Binding the strands and loops of a DUF6762 family protein

A site that mixes hydrocarbon, charge and exposed backbone poses a problem of compromise: a binder must cover the nonpolar groups without stripping the polar ones of water and leaving them unpaired. The DUF6762 family protein from Clostridium tyrobutyricum presents such a site, with valine, isoleucine and leucine lying among basic residues on a set of strands and loops. The binder is a 63-residue miniprotein of three helices. All structures and binding outcomes described here come from computation, and none has been measured.

Target sequence: MDFSTLVLIEKDRDTGLIKNRLGSYNAVDGAQYIRKMYYDGNCVNVYFNTNKDVEDWQYYAIFDMFEKYKFNENNFEIEEVEDEYNPTWIVKFDYNNDHNLMENRLNTLCNLINTCINKVFNDIEDKRQEYED

Starting binder sequence: SKEELERIEKEFDAFIKNAEDFKFSKEEIKELKKMFIEAELSGSEELEKEFLQKVYELQKKHQ

The two are predicted to dock like this:
């Protein structure tokens, strides 16, 4: 297993520029889908995508069938991000300055991402007819 | 140590990914990496502030 690192930055609320580095956390499976992770002064924002290109019909099927409710059950806000090349979501949750608690939250998130991404690709396998024009 | 340096380099790679949209030049990224490594190895708060200030300046340059 190749261990990678997740870095949480702080963005300036007014300018959107990187203001600070808040912490570094050990990455687990699922972290490969994360594109950006930053604190905006209010909450932590995590963008993740499919980490691979998809066909047009898959794009729609993935958004339709992705199990967002599992994130809400773990107190993560999640929304779809439109107009990205690959299906993308943004997750929001509270910042915690306790390193271990924050790392545990991120590990939970990564596991959810990994599980839900793998599941949605399985779920759409026989749905091509429904989503093709 | 070799292990510590490897960890620091992975942290820099993860950090700089957050600035990829600014499209810093290869030379700018190399300078930032050097500053980051020096700050982390030394544990110096002053060098960390200098690193962050440089990141801020480069972002404004590429805006």
């Amino acid at each position: 297993m190749d261990f990678s690192t997740l870095v949480l930055i702080e963005k300036d609320r007014d300018t959107g520029l990187i203001k600070n580095r808040l912490g570094s956390y050990n990455a687990v499976d699922g972290a490969q889908y994360i594109r950006k992770m930053y604190y905006d002064g209010n909450c932590v924002n995590v963008y993740f995508n499919t980490n691979k290109d998809v066909e047009d019909w898959q794009y729609y099927a993935i958004f339709d069938m992705f199990e967002k409710y599992k994130f809400n059950e773990n107190n993560f806000e999640i929304e779809e991000v439109e107009d990205e090349y690959n299906p993308t979501w943004i997750v929001k949750f509270d910042y915690n300055n306790d390193h271990n608690l924050m790392e545990n939250r991120l590990n939970t998130l990564c596991n959810l991402i990994n599980t839900c991404i793998n599941k949605v690709f399985n779920d759409i396998e026989d749905k091509r007819q429904e989503y093709e024009d | 140590s070799k292990e510590e340096l490897e960890r620091i380099e992975k942290e820099f790679d993860a950090f700089i990914k957050n600035a990829e949209d600014f499209k810093f030049s290869k030379e700018e990224i190399k300078e930032l990496k050097k500053m980051f490594i020096e700050a982390e190895l030394s544990g110096s708060e002053e060098l960390e502030k200098e690193f962050l200030q440089k990141v801020y300046e480069l972002q404004k340059k590429h805006q």

At the outset, the binder's first helix lies across target Val7 and Ile9, its second meets target Arg21, and its third follows the target loop bearing Leu17 and Ile18. Each variant is made from the best design so far, called the template, and compared with it.

1. Given F15Y+Y56L, the variant is expected to fall far short of the template in binding the target. In the template, binder Phe15 on the first helix nestles among target Val7, Ile9, Ile18 and Arg21, while Tyr56 on the third rests against target Leu17. The variant cannot be placed reliably on the target, so its contacts are unknown. A hydroxyl in nonpolar surroundings or poorer cover for Leu17 could each be responsible. Neither mutation is kept.

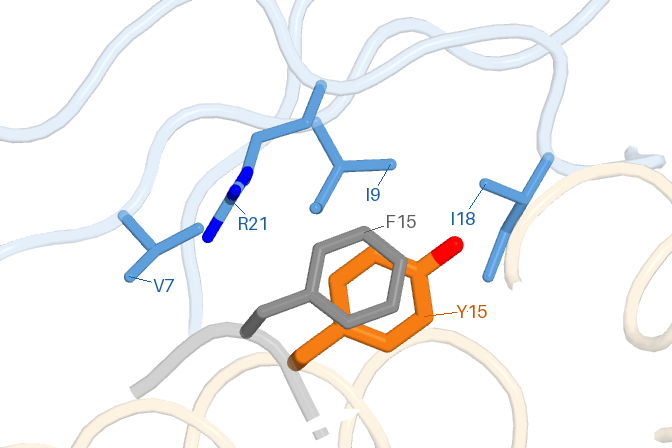
F15Y is shown with the old side chain in gray, the new one in orange, and target Val7, Ile9, Ile18 and Arg21 in blue. Here and below, any dashes link polar atoms that lie close in one sampled model; the text follows the consensus of the predictions, so the two can differ.

2. The modelled complex with the binder bearing A14V+E40D is likely looser than with the template. Binder residue 14 still touches target Val7, and the shorter acid at 40, on the second helix, still pairs with target Arg21. Nearby, however, binder Phe15 loses Val7 while binder Glu11 gains it. The branched valine may disturb the seating of the first helix, although its effect cannot be separated from that of the aspartate.

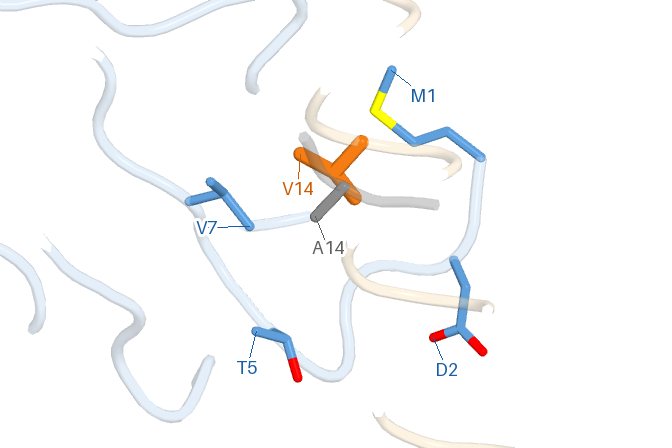
A14V is shown beside target Met1, Asp2, Thr5 and Val7.

3. If E40S is introduced, the predicted verdict for binding is essentially no change. Binder Glu40 forms a salt bridge with target Arg21, whereas serine makes no lasting contact. The bridge thus appears dispensable, perhaps because binder Glu48 also pairs with that arginine. The template stays as it is.

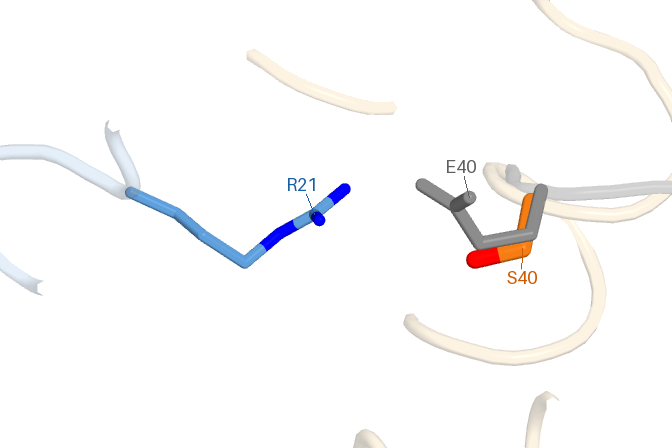
E40S is shown with target Arg21.

4. Given F22Y+E40Y, the variant is expected to bind less well than the template. On the first helix, binder Tyr22 lies against target Leu17 as phenylalanine does, while Tyr40 only grazes target Arg21 in place of the salt bridge. Since serine gives up that bridge harmlessly, lost charge is an unlikely explanation. The bulk at 40 or the hydroxyl at 22 may be at fault.

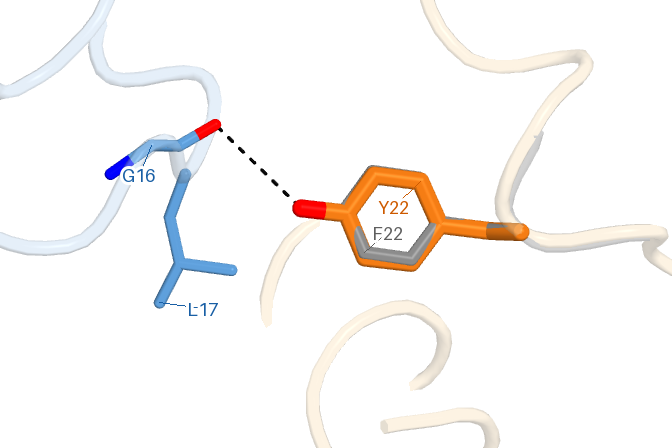
F22Y is shown beside target Gly16 and Leu17.

5. The complex with the binder bearing E46K is predicted to be about as tight as with the template. Neither glutamate nor lysine at this third-helix position engages the target steadily, which probably explains why even a reversal of charge matters so little. The mutation is not carried forward.

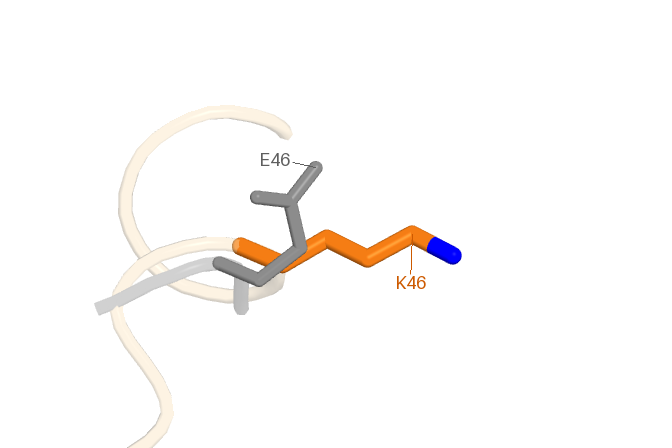
E46K is shown with no target residue near enough to be drawn.

6. If A14G+K17Q is introduced, the computed verdict is improvement. Binder Lys17, on the first helix, hydrogen bonds to the backbone of target Ile34 but lies against the similarly charged target Arg35. Glutamine keeps that bond, removes the charge and also bonds to the Arg35 backbone. Binder Gly14 only brushes target Thr5 and Val7, where alanine presses on Val7, and binder Asn18 gains a hydrogen bond to the Val7 backbone. Relief of repulsion and a closer approach of the helix may both contribute. This variant becomes the template.

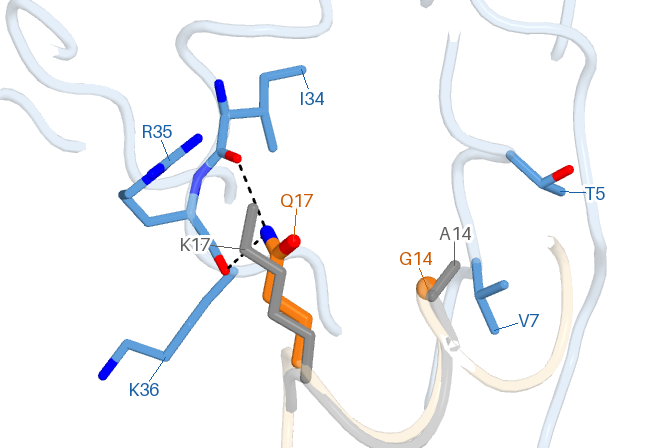
A14G+K17Q is shown with target Thr5, Val7, Ile34, Arg35 and Lys36.

7. Given A19G+E48S, predicted binding falls far below that of the template. Binder Ala19 on the first helix lightly touches target Ile18, and Glu48 on the third forms a salt bridge with target Arg21. Neither replacement holds a contact, and binder Phe15 also parts from Arg21. Glu48 may hold the arginine against the aromatic ring, and another glycine may weaken the first helix, but the pair leaves these possibilities unresolved.

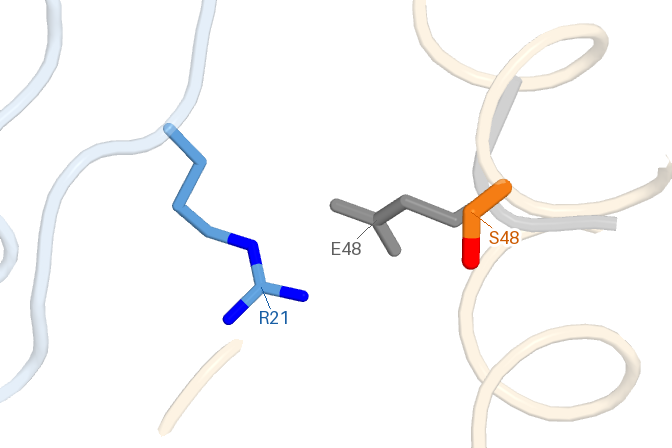
E48S is shown with target Arg21.

8. The modelled complex with the binder bearing Q17F is likely looser than with the template. The ring settles against target Met1 and Arg35, but it cannot reproduce the glutamine's hydrogen bonds to the backbone of target Ile34 and Arg35. Even with binder Phe22 and Val55 now reaching target Ile18, the added packing apparently fails to repay the loss of a polar partner for that backbone.

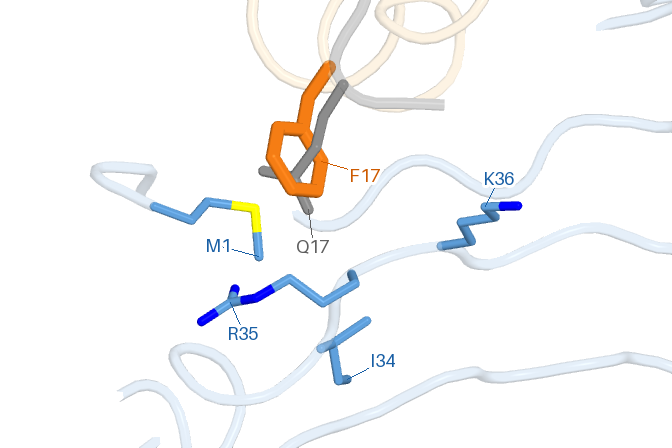
Q17F is shown among target Met1, Ile34, Arg35 and Lys36.

9. If V55T is introduced, binding is predicted to improve. Binder Val55, on the third helix, makes only glancing contact with target Ile18, and threonine makes no steady contact at all. The mutation exchanges a methyl group for a hydroxyl in a side chain of similar shape, but the contacts do not explain the gain. Thr55 joins the template.

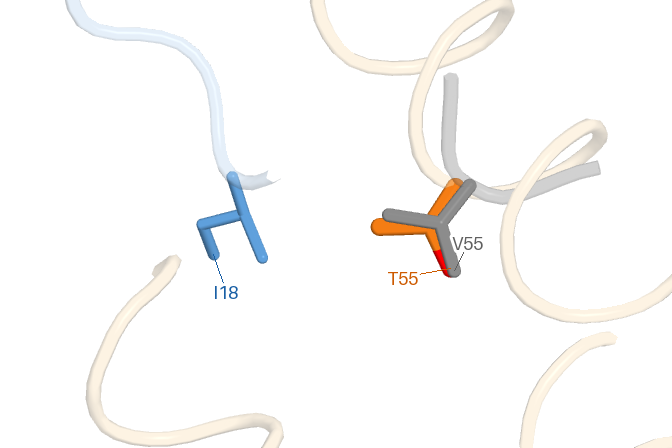
V55T is shown with target Ile18.

10. Given D13V+N18Y, the variant is expected to bind far more weakly than the template. On the first helix, binder Asp13 merely skims target Ser4, whereas Asn18 hydrogen bonds to the backbone of target Val7 and Met37 and leans on target Ile9. No dependable arrangement emerges for the variant complex. Replacing a compact amide that links two strands with a large ring seems the likelier cause, though the valine may share the blame.

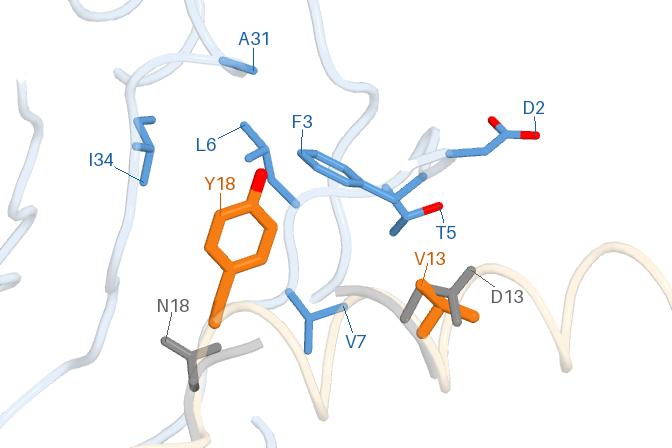
D13V+N18Y is shown with target residues including Thr5, Leu6, Val7 and Ile34.

11. The complex with the binder bearing F15Y+L58F is predicted to be much looser than with the template. Binder Tyr15 retains the phenylalanine's contacts with target Val7, Ile9 and Ile18 and adds target Arg21. Binder residue 58, on the third helix, has no steady contact in either form. Lost contacts therefore do not explain the result. The cost of burying a hydroxyl would fit both this variant and variant 1, but neither tests F15Y alone.

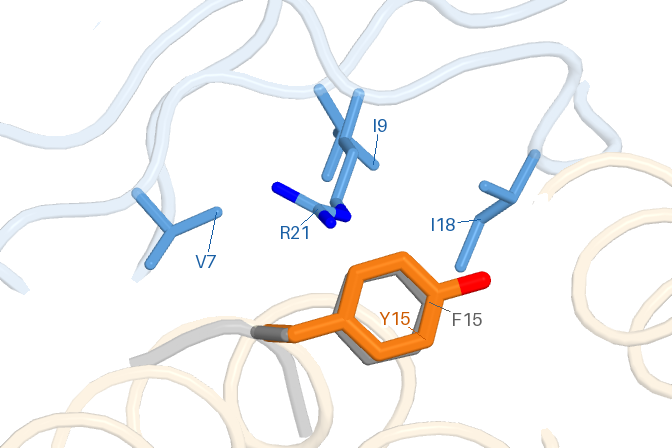
F15Y is shown among target Val7, Ile9, Ile18 and Arg21.

12. If E11Q+Q63T is introduced, the computed verdict is impairment. In the template, binder Glu11 on the first helix lies against target Thr5 and Ser24 and forms a salt bridge with target Arg21. Neutral glutamine keeps only Ser24. At the binder's C-terminus, Gln63 rests on target Leu17, which the shorter threonine scarcely reaches. Either the lost charge pair or the reduced packing could account for the decline.

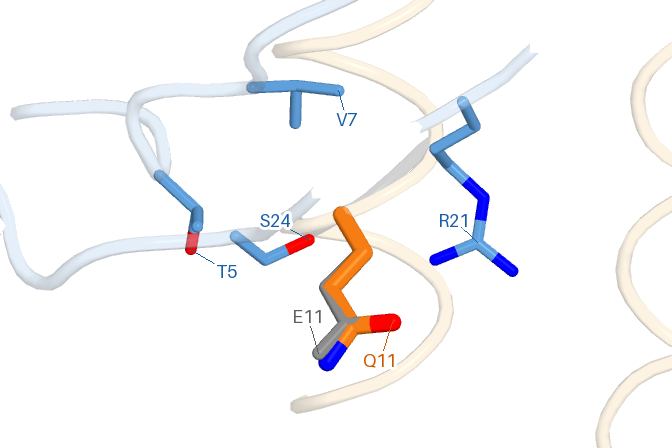
E11Q is shown with target Thr5, Val7, Arg21 and Ser24.

13. Given A19F, the variant is expected to surpass the template in binding the target. Where alanine hardly reaches target Ile18, binder Phe19 covers both Ile9 and Ile18, probably filling vacant nonpolar space. Binder Asn18 gains contact with target Lys36 and binder Thr55 with Ile18, while binder Gln59 adds a hydrogen bond to the backbone of target Gly16. These gains appear to outweigh the separation of binder Glu11 from target Thr5 and of binder Phe22 from target Leu17. Phe19 enters the template.

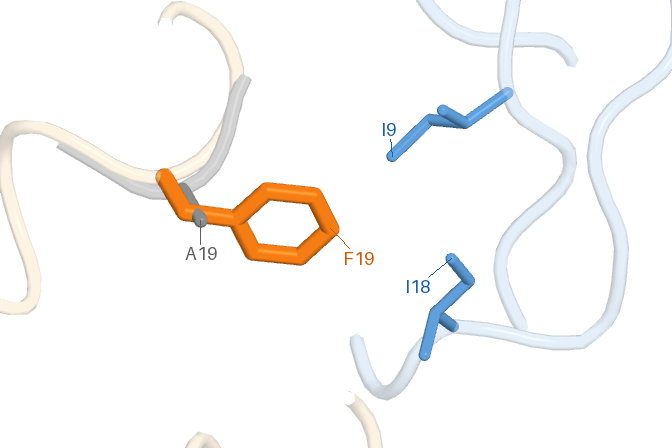
A19F is shown with target Ile9 and Ile18.

14. The modelled complex with the binder bearing K10R is likely no different in strength from that with the template. Binder Lys10, on the first helix, skirts target Ser4 and Thr5, and arginine adds only an equally faint touch on target Phe3. Exchanging one cation for another at the rim seems to matter little, and lysine is retained.

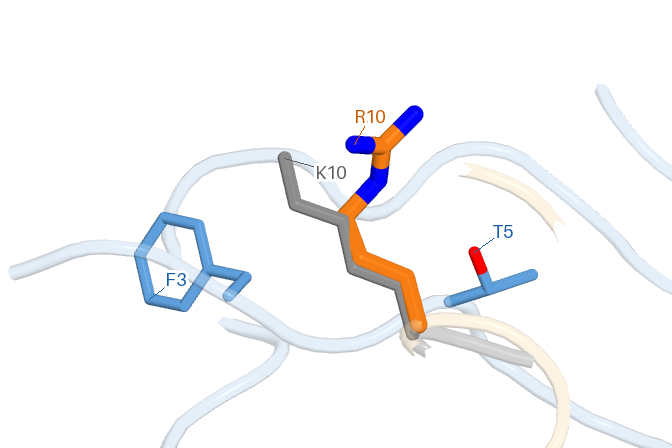
K10R is shown beside target Phe3 and Thr5.

15. If F15Y+Q17K is introduced, the prediction is severe impairment. Binder Tyr15 keeps target Val7, Ile9 and Arg21 but loses Ile18. Binder Lys17 trades the backbone bonds at target Ile34 and Arg35 for a bond to target Ser4, and returns positive charge to the vicinity of Arg35. Binder Phe19, Leu52 and Thr55 also withdraw from target Ile9, Asn20 and Ile18, respectively. The disturbance seems to spread across the interface, and both mutations are plausible causes.

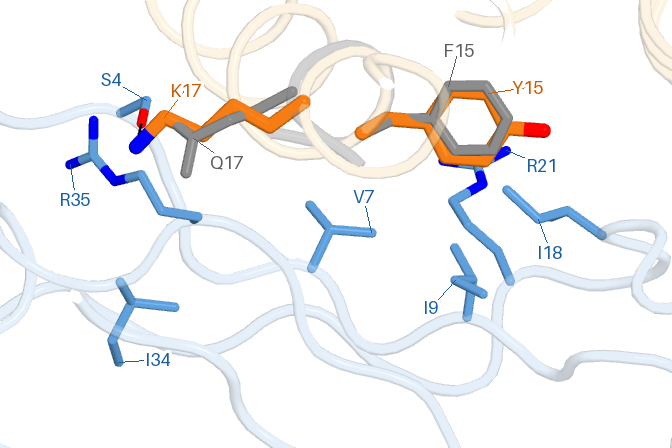
F15Y+Q17K is shown with target Ser4, Val7, Ile9, Ile18, Arg21, Ile34 and Arg35.

16. Given Q59Y, the variant is expected to fall far short of the template. Binder Gln59, on the third helix, hydrogen bonds to the backbone of target Gly16 and Ile18 while lying against target Leu17 and Ile18. Tyrosine sustains none of this. Binder Phe15 also loses Ile18, binder Lys60 loses Leu17, and binder Gln17 loses its bond to target Arg35. New contacts from binder Tyr56 to target Thr15 and Gly16 do not compensate, suggesting that the glutamine anchors the binder to this loop.

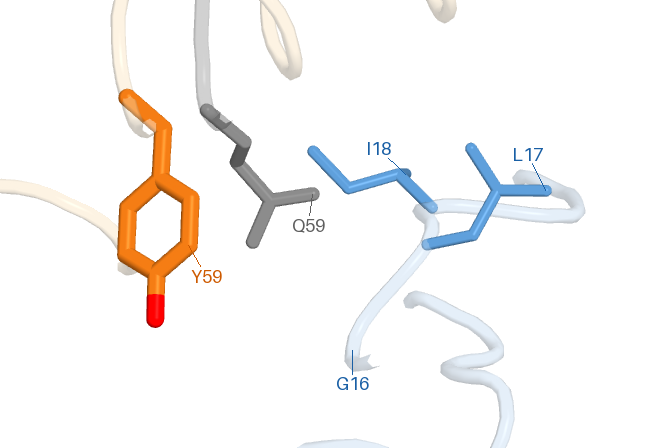
Q59Y is shown beside target Gly16, Leu17 and Ile18.

The best design is variant 13, which carries A14G+K17Q+A19F+V55T. It is predicted to bind far better than the starting design, and its interface is modelled with confidence.

Final binder sequence: SKEELERIEKEFDGFIQNFEDFKFSKEEIKELKKMFIEAELSGSEELEKEFLQKTYELQKKHQ

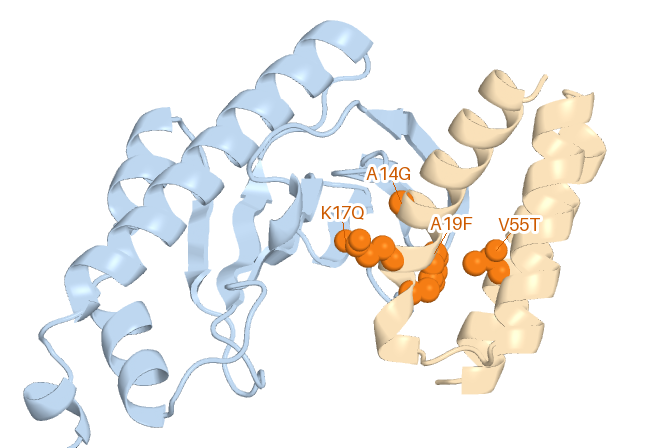
The whole final complex is shown with the target in pale blue, the binder in pale orange, and side chains that differ from the start as orange spheres.

The predictions favor a nonpolar center flanked by amides that bond to the target's backbone. Phenylalanines at binder positions 15 and 19 cover the patch formed by target Val7, Ile9 and Ile18. Around them, binder Gln17 engages target Ile34 and Arg35, Asn18 engages target Val7 and Met37, and Gln59 engages target Gly16 and Ile18. Glycine at 14 is favored in company with Gln17, and threonine at 55 is preferred to valine for reasons that remain unclear.

Acids meet the target's basic residues: binder Glu11 and Glu48 pair with target Arg21, Glu20 with target Arg35, and Asp21 with target Lys36, while the acid at binder position 40 appears optional. The predictions most directly disfavor aromatic rings in place of the amides at 17 and 59. On the weaker evidence of paired mutations, they also argue against tyrosine at 15 or 18, valine at 14, glycine at 19, a positive charge at 17, and removal of the acids at 11 and 48.